The target is an acyl-CoA thioesterase from Actinomycetota, an enzyme that cleaves acyl groups from coenzyme A. The site is a largely helical surface, with a loop and some strand residues, that mixes charged and hydrophobic side chains.

Target sequence: MTTFVHRLRVRYSECDQQGVVFNGQYLFFYDVAFTELFRDRIGPYPEIVERGYDLVVAEARLRFVEGARFDEELDIEVPVEHLGTTSMIVRPVFRVGERLIADGEVRHVFVDPKTLTKTPMPDDFREALSR

The binder is a nanobody (VHH) with this starting sequence: EVQLVESGGGLVQPGGSLTLSCAASGFTVSTAGMAWYRQAPGKKRELVAGVGFTGIKAYMDSVKGRFTISRDNAKNSVYLQMNSLRAEDTAVYYCAAKLADSGGFQYWGQGTLVTVSS

Predicted structure:
Amino acid sequence: MTTFVHRLRVRYSECDQQGVVFNGQYLFFYDVAFTELFRDRIGPYPEIVERGYDLVVAEARLRFVEGARFDEELDIEVPVEHLGTTSMIVRPVFRVGERLIADGEVRHVFVDPKTLTKTPMPDDFREALSR
Amino acid sequence: EVQLVESGGGLVQPGGSLTLSCAASGFTVSTAGMAWYRQAPGKKRELVAGVGFTGIKAYMDSVKGRFTISRDNAKNSVYLQMNSLRAEDTAVYYCAAKLADSGGFQYWGQGTLVTVSS
């Protein structure tokens, strides 16, 4: 089992006047990394939606240790901790090299994209996300 | 071609409310990270509020509880409801979009001016 990692470079638009990433920005970084997890394991997210599945965030918690800075490369580890019937829990970790930047816990719920009602995770998604 | 067009800016008294709109074309807002930034004269643009591809929302501390970002997929638009406005909220407000690539917002609107003054 290998934890998925997405790397991105911090841009000016993501930083305050001192060149430090706004804390709220880490949720956007996670959002990108999460969709890239799906691309890596299952396929492009728009195709998943076309198949009748979407995910919504039910709960999100982030702990901020220190700020990443403009032009640093941020590694976003996206370990899937739990796969329930309709839900999944991810425990993201944000790093710049060996420096721990932030970590957290995000609970996602599978839904029908049209009605936003809960739907069971299909077996092939469960298998792909368990790798 | 990707375009973002902001509207709804204007002059408002302190304590007042304003709704900003961002109409998007060339992509679907439900497949993108969408944000509002603002820039006061002589200052760098700063993130005000955002909604991620998965629906997760983020706000700068000074606007939490006063501003609400929302997305209307049927109108392919993003809104910023601004309540309890203060003089320090005076700025040009920009809509920005991040299409499912590495970090940063790639597309920006022209901006709409919000002035909070008596």
């Amino acid at each position: 089992m290998t934890t998925f990692v997405h790397r991105l470079r911090v841009r000016y638009s993501e930083c305050d006047q001192q060149g430090v990433v706004f804390n709220g920005q880490y949720l956007f970084f996670y959002d990108v990394a999460f969709t890239e997890l799906f691309r890596d394991r299952i396929g492009p997210y728009p195709e998943i939606v076309e198949r009748g599945y979407d995910l919504v965030v039910a709960e999100a918690r982030l702990r901020f240790v220190e700020g990443a800075r403009f032009d640093e490369e941020l590694d976003i580890e996206v370990p899937v901790e739990h796969l329930g019937t309709t839900s999944m829990i991810v425990r993201p970790v944000f790093r710049v090299g060996e420096r721990l930047i932030a970590d957290g816990e995000v609970r996602h719920v599978f839904v029908d994209p049209k009605t936003l009602t809960k739907t069971p995770m299909p077996d092939d998604f469960r298998e792909a996300l368990s790798r | 071609e990707v375009q973002l067009v902001e509207s709804g800016g204007g002059l408002v008294q302190p304590g007042g409310s304003l709704t900003l709109s961002c109409a998007a074309s060339g992509f679907t807002v439900s497949t993108a990270g969408m944000a509002w930034y603002r820039q006061a004269p002589g200052k760098k643009r700063e993130l005000v509020a955002g909604v991620g591809f998965t629906g997760i929302k983020a706000y700068m501390d000074s606007v939490k509880g006063r501003f609400t970002i929302s997305r209307d997929n049927a109108k392919n638009s993003v809104y910023l409801q601004m309540n309890s406005l203060r003089a320090e909220d005076t700025a040009v407000y920009y809509c920005a979009a991040k299409l499912a690539d590495s970090g940063g917002f790639q597309y920006w609107g022209q901006g709409t001016l919000v002035t909070v003054s008596s």

Numbering is sequential along each chain and follows no antibody scheme. All structures and outcomes here are computed predictions, plausible but not verified by measurement.

## Round 1: Phe53→Leu

The starting binder has no reliable pose on the target, so Phe53 in CDR2 has no assignable contacts. If we swap in Phe53→Leu, does the binder hold on any differently?

Prediction: Yes, it holds on better. Leu53 rests against target Thr35, and its backbone hydrogen-bonds to target Asp31. The smaller hydrophobic side chain may let the loop settle against the helix. This change is kept.

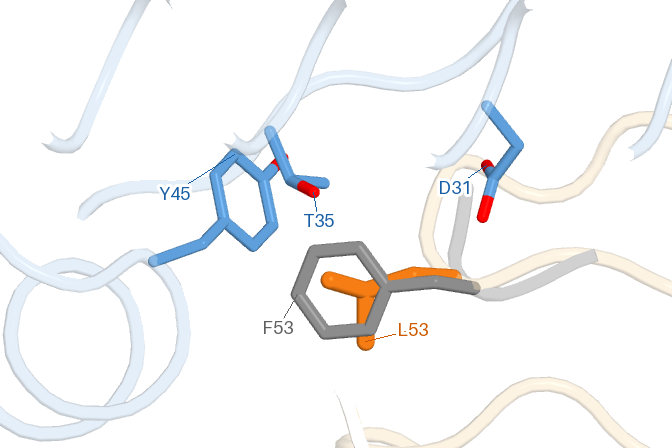
Phe53→Leu beside target Asp31, Thr35 and Tyr45, with the old side chain gray, the new one orange and target residues blue. Each close-up shows one of several predicted models, with close polar atoms joined by dashes; the description keeps to bonds found in a majority of the models.

## Round 2: Gly52→Arg

Gly52 in CDR2 just grazes target Phe28 and Asp31. Could Gly52→Arg give the binder a tighter hold?

Prediction: No, a much looser hold. The binder no longer has a dependable pose. Although an acidic target residue is nearby, there is probably no room for a long side chain where glycine had none.

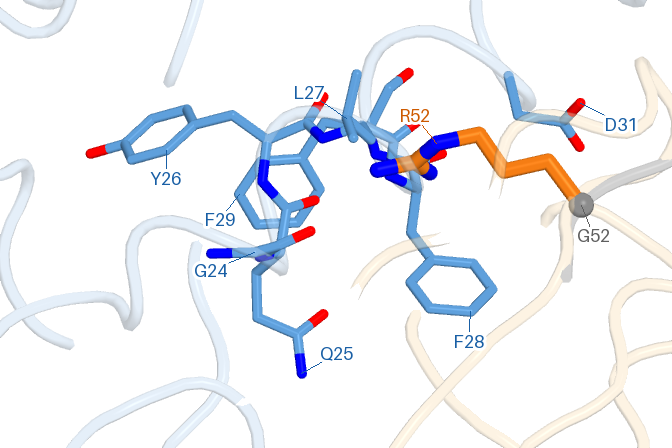
Gly52→Arg laid onto the earlier pose, near target Leu27, Phe28 and Asp31.

## Round 3: Leu53→Lys

Leu53 lies against target Thr35, with its backbone bonded to target Asp31. Say we engineer Leu53→Lys into the binder: gain, loss, or no real change in binding?

Prediction: Loss. The binder's placement becomes uncertain, as it is with phenylalanine here. The position seems to suit a medium aliphatic side chain better than a ring or a long, charged chain.

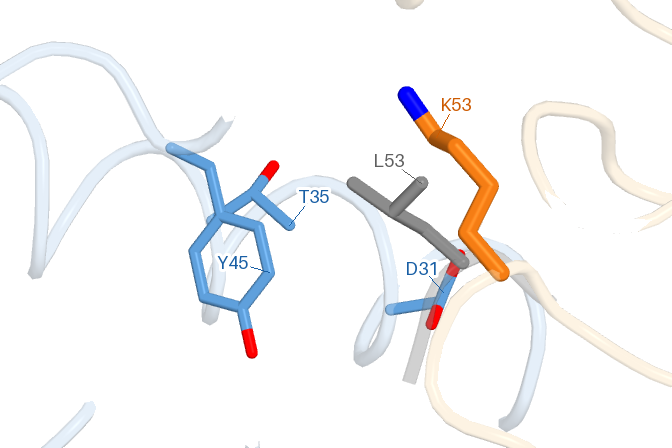
Leu53→Lys with target Asp31, Thr35 and Tyr45.

## Round 4: Gly52→Gln

Gly52 sits in light contact with target Phe28 and Asp31. Would the Gly52→Gln variant bind better or worse than the best design so far?

Prediction: Much worse. Again no trustworthy pose emerges. Neutral glutamine fares like charged arginine, which points to bulk as the problem, though the loop may also need glycine's backbone flexibility.

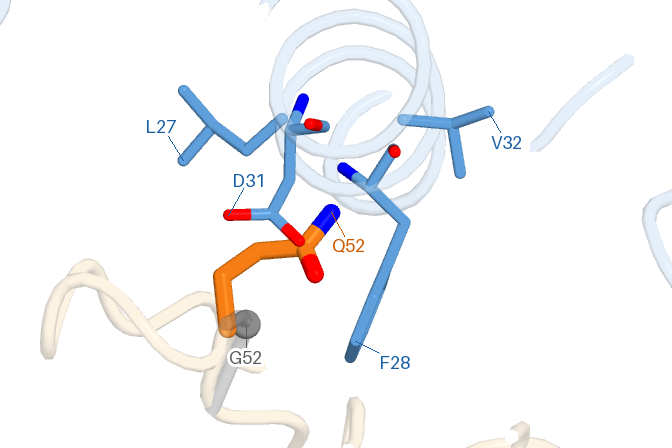
Gly52→Gln laid onto the earlier pose, with target Leu27, Phe28, Asp31 and Val32.

## Round 5: Lys98→Arg

Lys98 in CDR3 only brushes target Glu14 and Val32. Does Lys98→Arg affect how the binder binds?

Prediction: It seems to: binding improves. Arg98 forms a salt bridge with target Asp31. The charge is unchanged, so the gain likely comes from arginine's longer reach and its flat guanidinium group, which pairs well with a carboxylate. Arg98 is carried forward with Leu53.

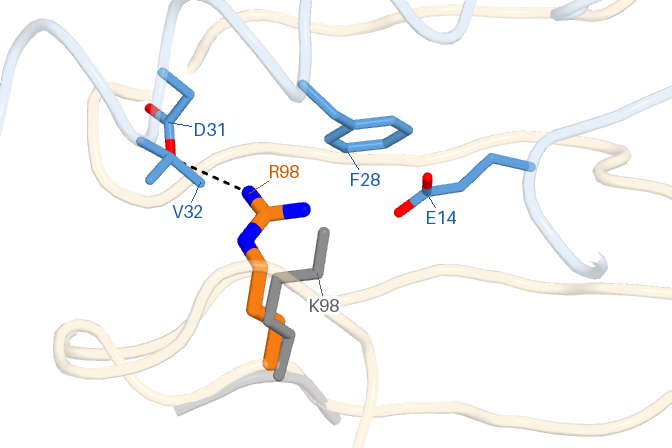
Lys98→Arg among target Glu14, Phe28, Asp31 and Val32.

## Round 6: Gly103→Ile

Gly103 in CDR3 makes faint contact with target Glu14. What is the binding outcome of Gly103→Ile?

Prediction: A reduction. Ile103 merely grazes target Arg11, and the pose shifts. Binder Thr31 loses its packing with target Pro46, as does binder Lys44 with target Gln17. A branched residue may reshape the loop while offering little to its charged neighbors.

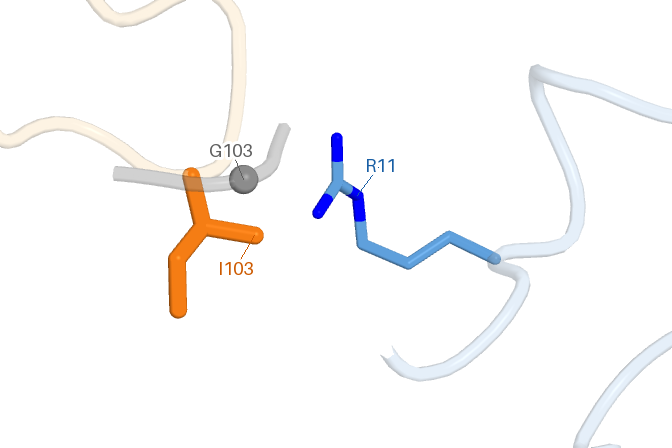
Gly103→Ile near target Arg11.

## Round 7: Ile56→Leu

Ile56 in CDR2 nestles against target Leu27, Tyr30 and Val57. If we swap in Ile56→Leu, does the binder hold on any differently?

Prediction: Yes, its hold weakens. Leu56 still meets target Leu27 and Val57 but no longer packs against Tyr30. The two side chains are isomers, so this hydrophobic patch appears sensitive to where the chain branches.

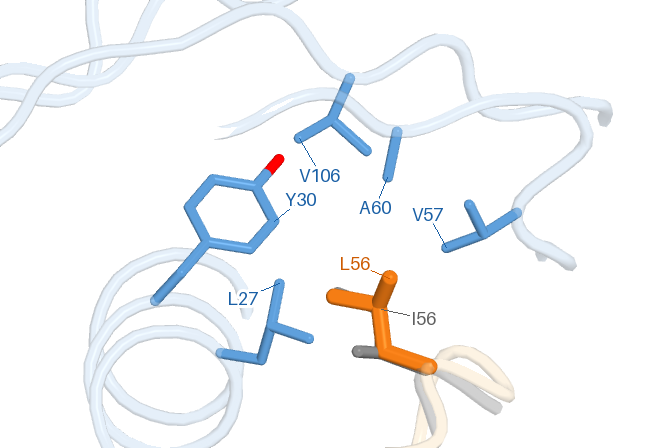
Ile56→Leu with target Leu27, Tyr30 and Val57.

## Round 8: Arg98→Ser

Arg98 is paired with target Asp31 in a salt bridge. Could Arg98→Ser give the binder a tighter hold?

Prediction: No, a looser hold. Ser98 makes no lasting contact, probably because it is short and uncharged. Binder Lys44, in the framework, also loses its hydrogen bonds to the backbone of target Tyr12 and Cys15, suggesting that Arg98 helps seat the wider interface.

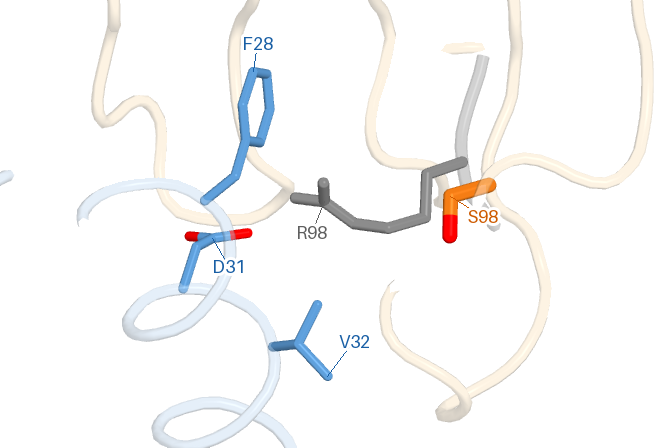
Arg98→Ser with target Phe28, Asp31 and Val32.

## Round 9: Gln106→Asp

Gln106 in CDR3 has no consistent contact with the target. Say we engineer in Gln106→Asp: gain, loss, or no real change in binding?

Prediction: Gain. Asp106 forms a salt bridge with Arg11 in the target's loop, and binder Ala100 comes to rest on target Pro46. The new charge pair plausibly steadies CDR3. Asp106 joins Leu53 and Arg98 in the best design so far.

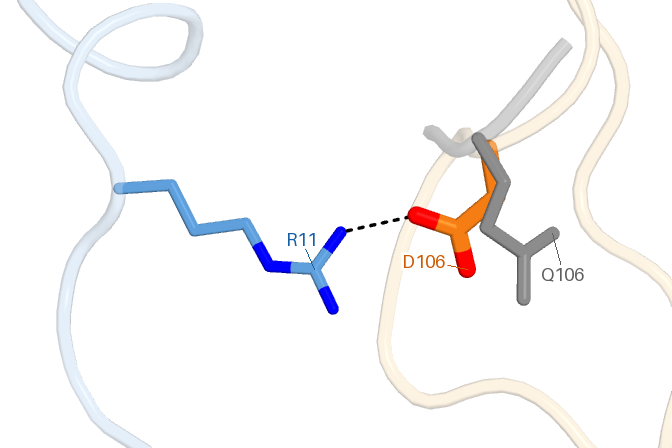
Gln106→Asp beside target Arg11.

## Round 10: Ala58→Val

Ala58 in CDR2 sits against target Gly24, Leu27 and Phe28. Would the Ala58→Val variant bind better or worse than the best design so far?

Prediction: Neither; about the same. Val58 touches the same target residues. The spot seems to accept a little more hydrophobic bulk without rewarding it, and Ala58 stays.

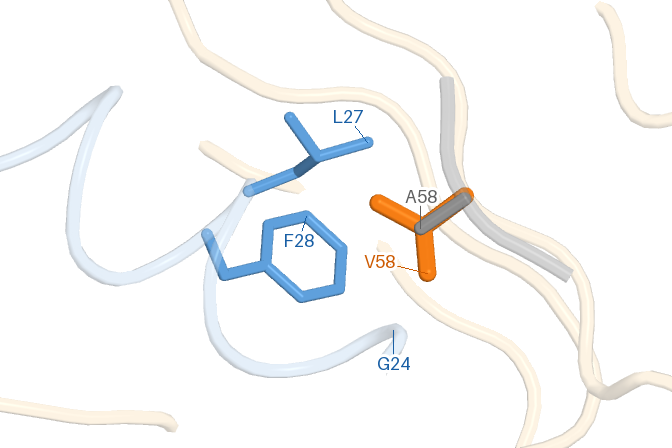
Ala58→Val with target Gly24, Leu27 and Phe28.

## Round 11: Lys57→Leu

Lys57 in CDR2 has only glancing contact with target Leu27. Does Lys57→Leu affect how the binder binds?

Prediction: It seems to: binding improves greatly. Leu57 also hardly reaches target Leu27, so its own contacts do not explain the gain. Binder Thr54 now packs against target Tyr45, which may reflect an indirect adjustment of CDR2. Leu57 is carried forward too.

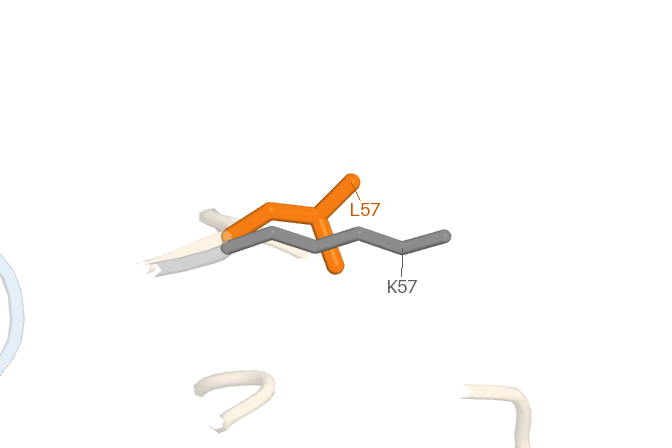
Lys57→Leu, with no target residue close enough to be drawn.

## Round 12: Arg98→Phe

Arg98 now leans on target Val32 as well as bridging to target Asp31. What is the binding outcome of Arg98→Phe?

Prediction: A large reduction. Phe98 keeps the Val32 contact but cannot form the salt bridge. Binder Lys44 again loses its bonds to the backbone of target Tyr12 and Cys15, and binder Ala58 stops packing against target Gly24. Lysine, serine and phenylalanine all lack the bridge and all trail arginine, so the bridge is probably what matters.

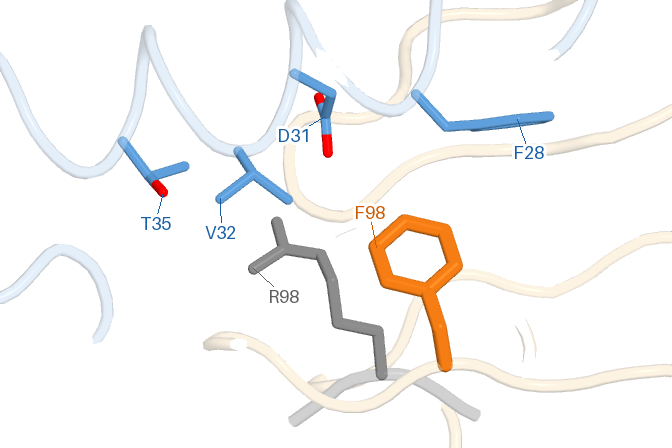
Arg98→Phe with target Phe28, Asp31, Val32 and Thr35.

## Round 13: Phe105→Tyr

Phe105 in CDR3 presses against target Phe28. If we swap in Phe105→Tyr, does the binder hold on any differently?

Prediction: Yes, it loses much of its hold. Tyr105 leaves target Phe28 and only skims target Arg11. Binder Tyr37 gains packing with target Ser13, and binder Lys44 a bond to the backbone of target Asp16. However, binder Arg98 loses its bridge to target Asp31, and binder Ala58 its packing with target Leu27. The added hydroxyl may fit poorly in this hydrophobic spot and force a rearrangement.

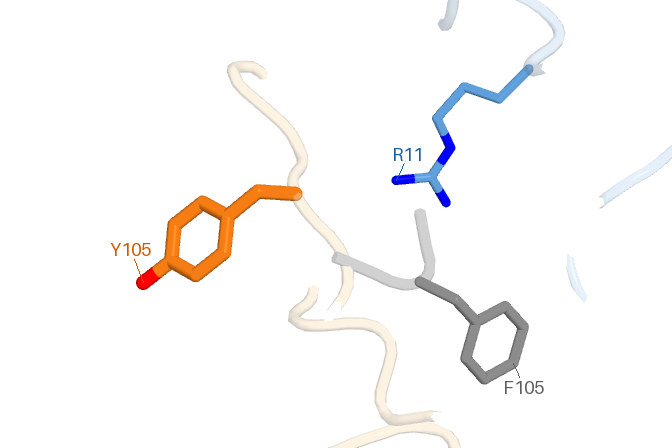
Phe105→Tyr near target Arg11, with the old binder laid onto the new pose.

## Round 14: Ser102→Asp

Ser102 in CDR3 lightly touches target Arg11. Could Ser102→Asp give the binder a tighter hold?

Prediction: No, a far looser hold. Asp102 finds no stable partner, despite the nearby arginine. Binder Ala58 loses its packing with target Gly24 and Leu27, and binder Ala100 with target Pro46. The charge may disturb the loop, though the local contacts do not explain so large a loss.

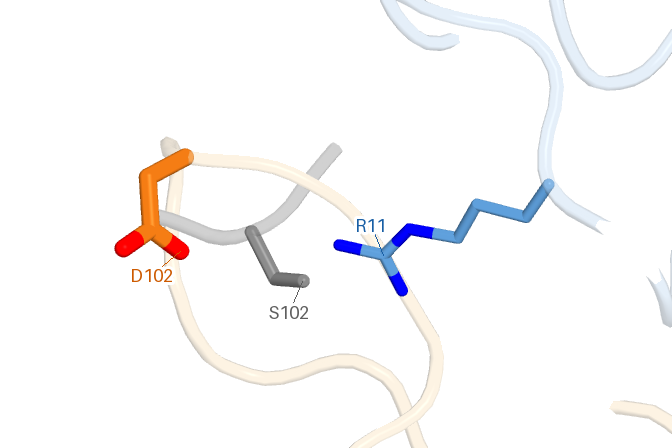
Ser102→Asp near target Arg11.

## Round 15: Thr54→Asn

Thr54 in CDR2 hydrogen-bonds to target Asp31 through both backbone and side chain, and lies against target Phe34 and Tyr45. Say we engineer in Thr54→Asn: gain, loss, or no real change in binding?

Prediction: A large loss. Asn54 keeps the Asp31 bonds and adds a backbone-to-backbone bond with target Val57, but gives up the aromatic contacts. Binder Thr31, Ile56 and Ala58 also lose packing with target Pro46, Asp31 and Leu27, respectively. Threonine's methyl group likely provides a nonpolar fit that extra hydrogen bonding cannot replace.

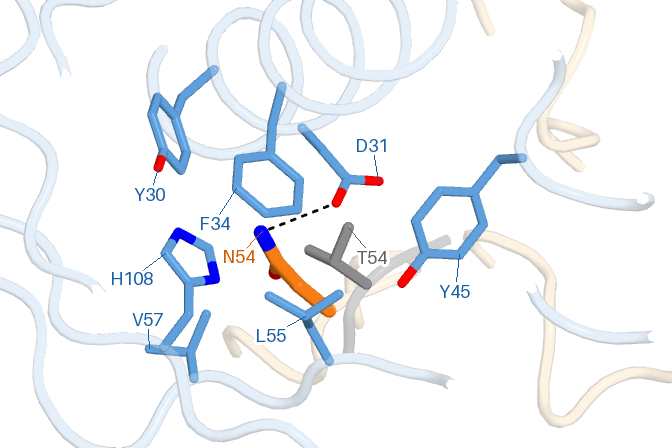
Thr54→Asn with target Asp31, Phe34, Tyr45 and Val57.

## Round 16: Asp106→Asn

Asp106 makes a salt bridge with target Arg11. Would the Asp106→Asn variant bind better or worse than the best design so far?

Prediction: Far worse. Asn106 scarcely touches target Arg11. Asparagine is nearly aspartate's shape but neutral, like the original glutamine, so the negative charge is very likely what this position contributes.

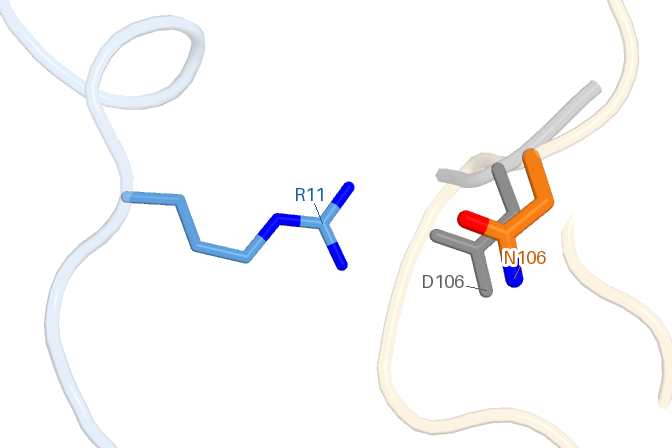
Asp106→Asn beside target Arg11.

## Round 17: Phe105→Leu

The ring of binder Phe105 rests on target Phe28. Does Phe105→Leu affect how the binder binds?

Prediction: It seems to: binding weakens sharply. Leu105 only brushes target Arg11. Binder Leu47 and Ala58 also lose their packing with target Phe28, and binder Thr31 with target Pro46. Hydrophobicity alone appears insufficient; the ring may hold together the cluster around target Phe28.

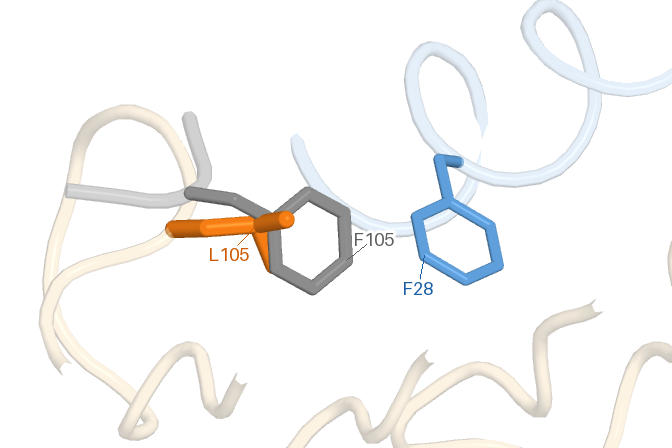
Phe105→Leu with target Phe28.

## Round 18: Phe105→Asn

Binder Phe105 makes an aromatic contact with target Phe28. What is the binding outcome of Phe105→Asn?

Prediction: A large reduction. Asn105 has no persistent target contact. Binder Arg98 switches its salt bridge from target Asp31 to Glu14, while binder Ala58 and Ala100 lose packing with target Leu27 and Pro46, respectively. Together with tyrosine and leucine, this suggests that the position needs a fully nonpolar aromatic ring.

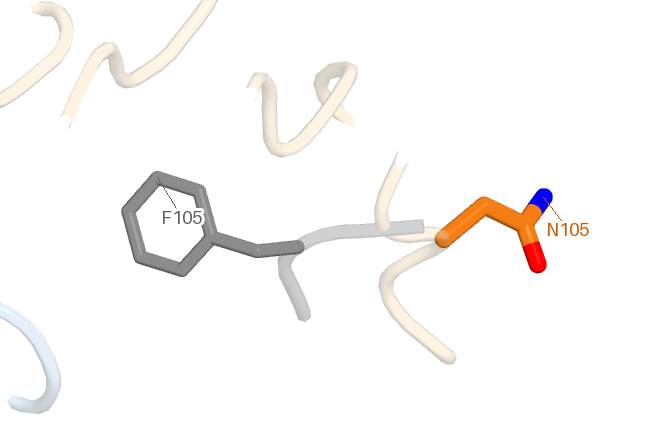
Phe105→Asn with the old binder laid onto the new pose and no target residue close enough to be drawn.

## The best design and what the target favors

The best design overall carries Phe53→Leu + Lys57→Leu + Lys98→Arg + Gln106→Asp. It is predicted to bind far better than the start, with a confidently modelled interface.

Final sequence: EVQLVESGGGLVQPGGSLTLSCAASGFTVSTAGMAWYRQAPGKKRELVAGVGLTGILAYMDSVKGRFTISRDNAKNSVYLQMNSLRAEDTAVYYCAARLADSGGFDYWGQGTLVTVSS

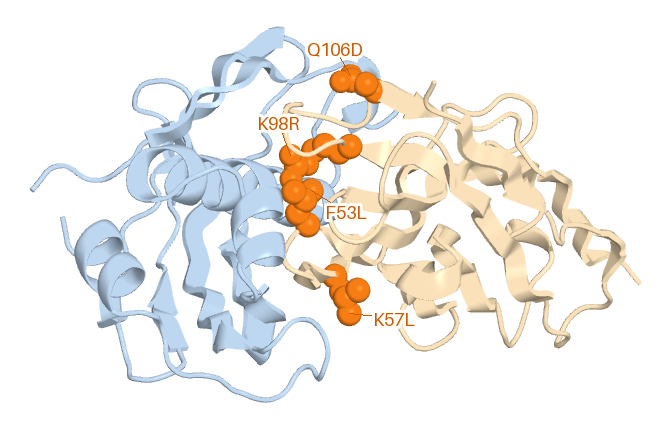
The final complex, with the target pale blue, the binder pale orange and the side chains that differ from the start as orange spheres.

The predictions favor a binder that surrounds target Asp31 with polar partners: the backbone at positions 53 and 54, the hydroxyl of Thr54, and an arginine at 98. They also favor aspartate at 106, opposite target Arg11. In the binder's framework, Lys44 bonds to the backbone of the target's loop.

Around these bonds, they favor closely fitted hydrophobic side chains. Binder Phe105, Leu47 and a small residue at 58 gather on target Phe28. Leucine at 53 meets target Thr35, threonine at 54 meets target Phe34 and Tyr45, and isoleucine at 56 covers target Leu27, Tyr30 and Val57. Leucine is strongly preferred to lysine at 57, apparently for indirect reasons.

In the binder, the predictions argue against bulky replacements for Gly52 or Gly103, lysine or phenylalanine at 53, and aspartate at 102. They also disfavor seemingly conservative swaps at 54, 56, 105 and 106, where a small difference in shape or charge is enough to weaken the modelled binding.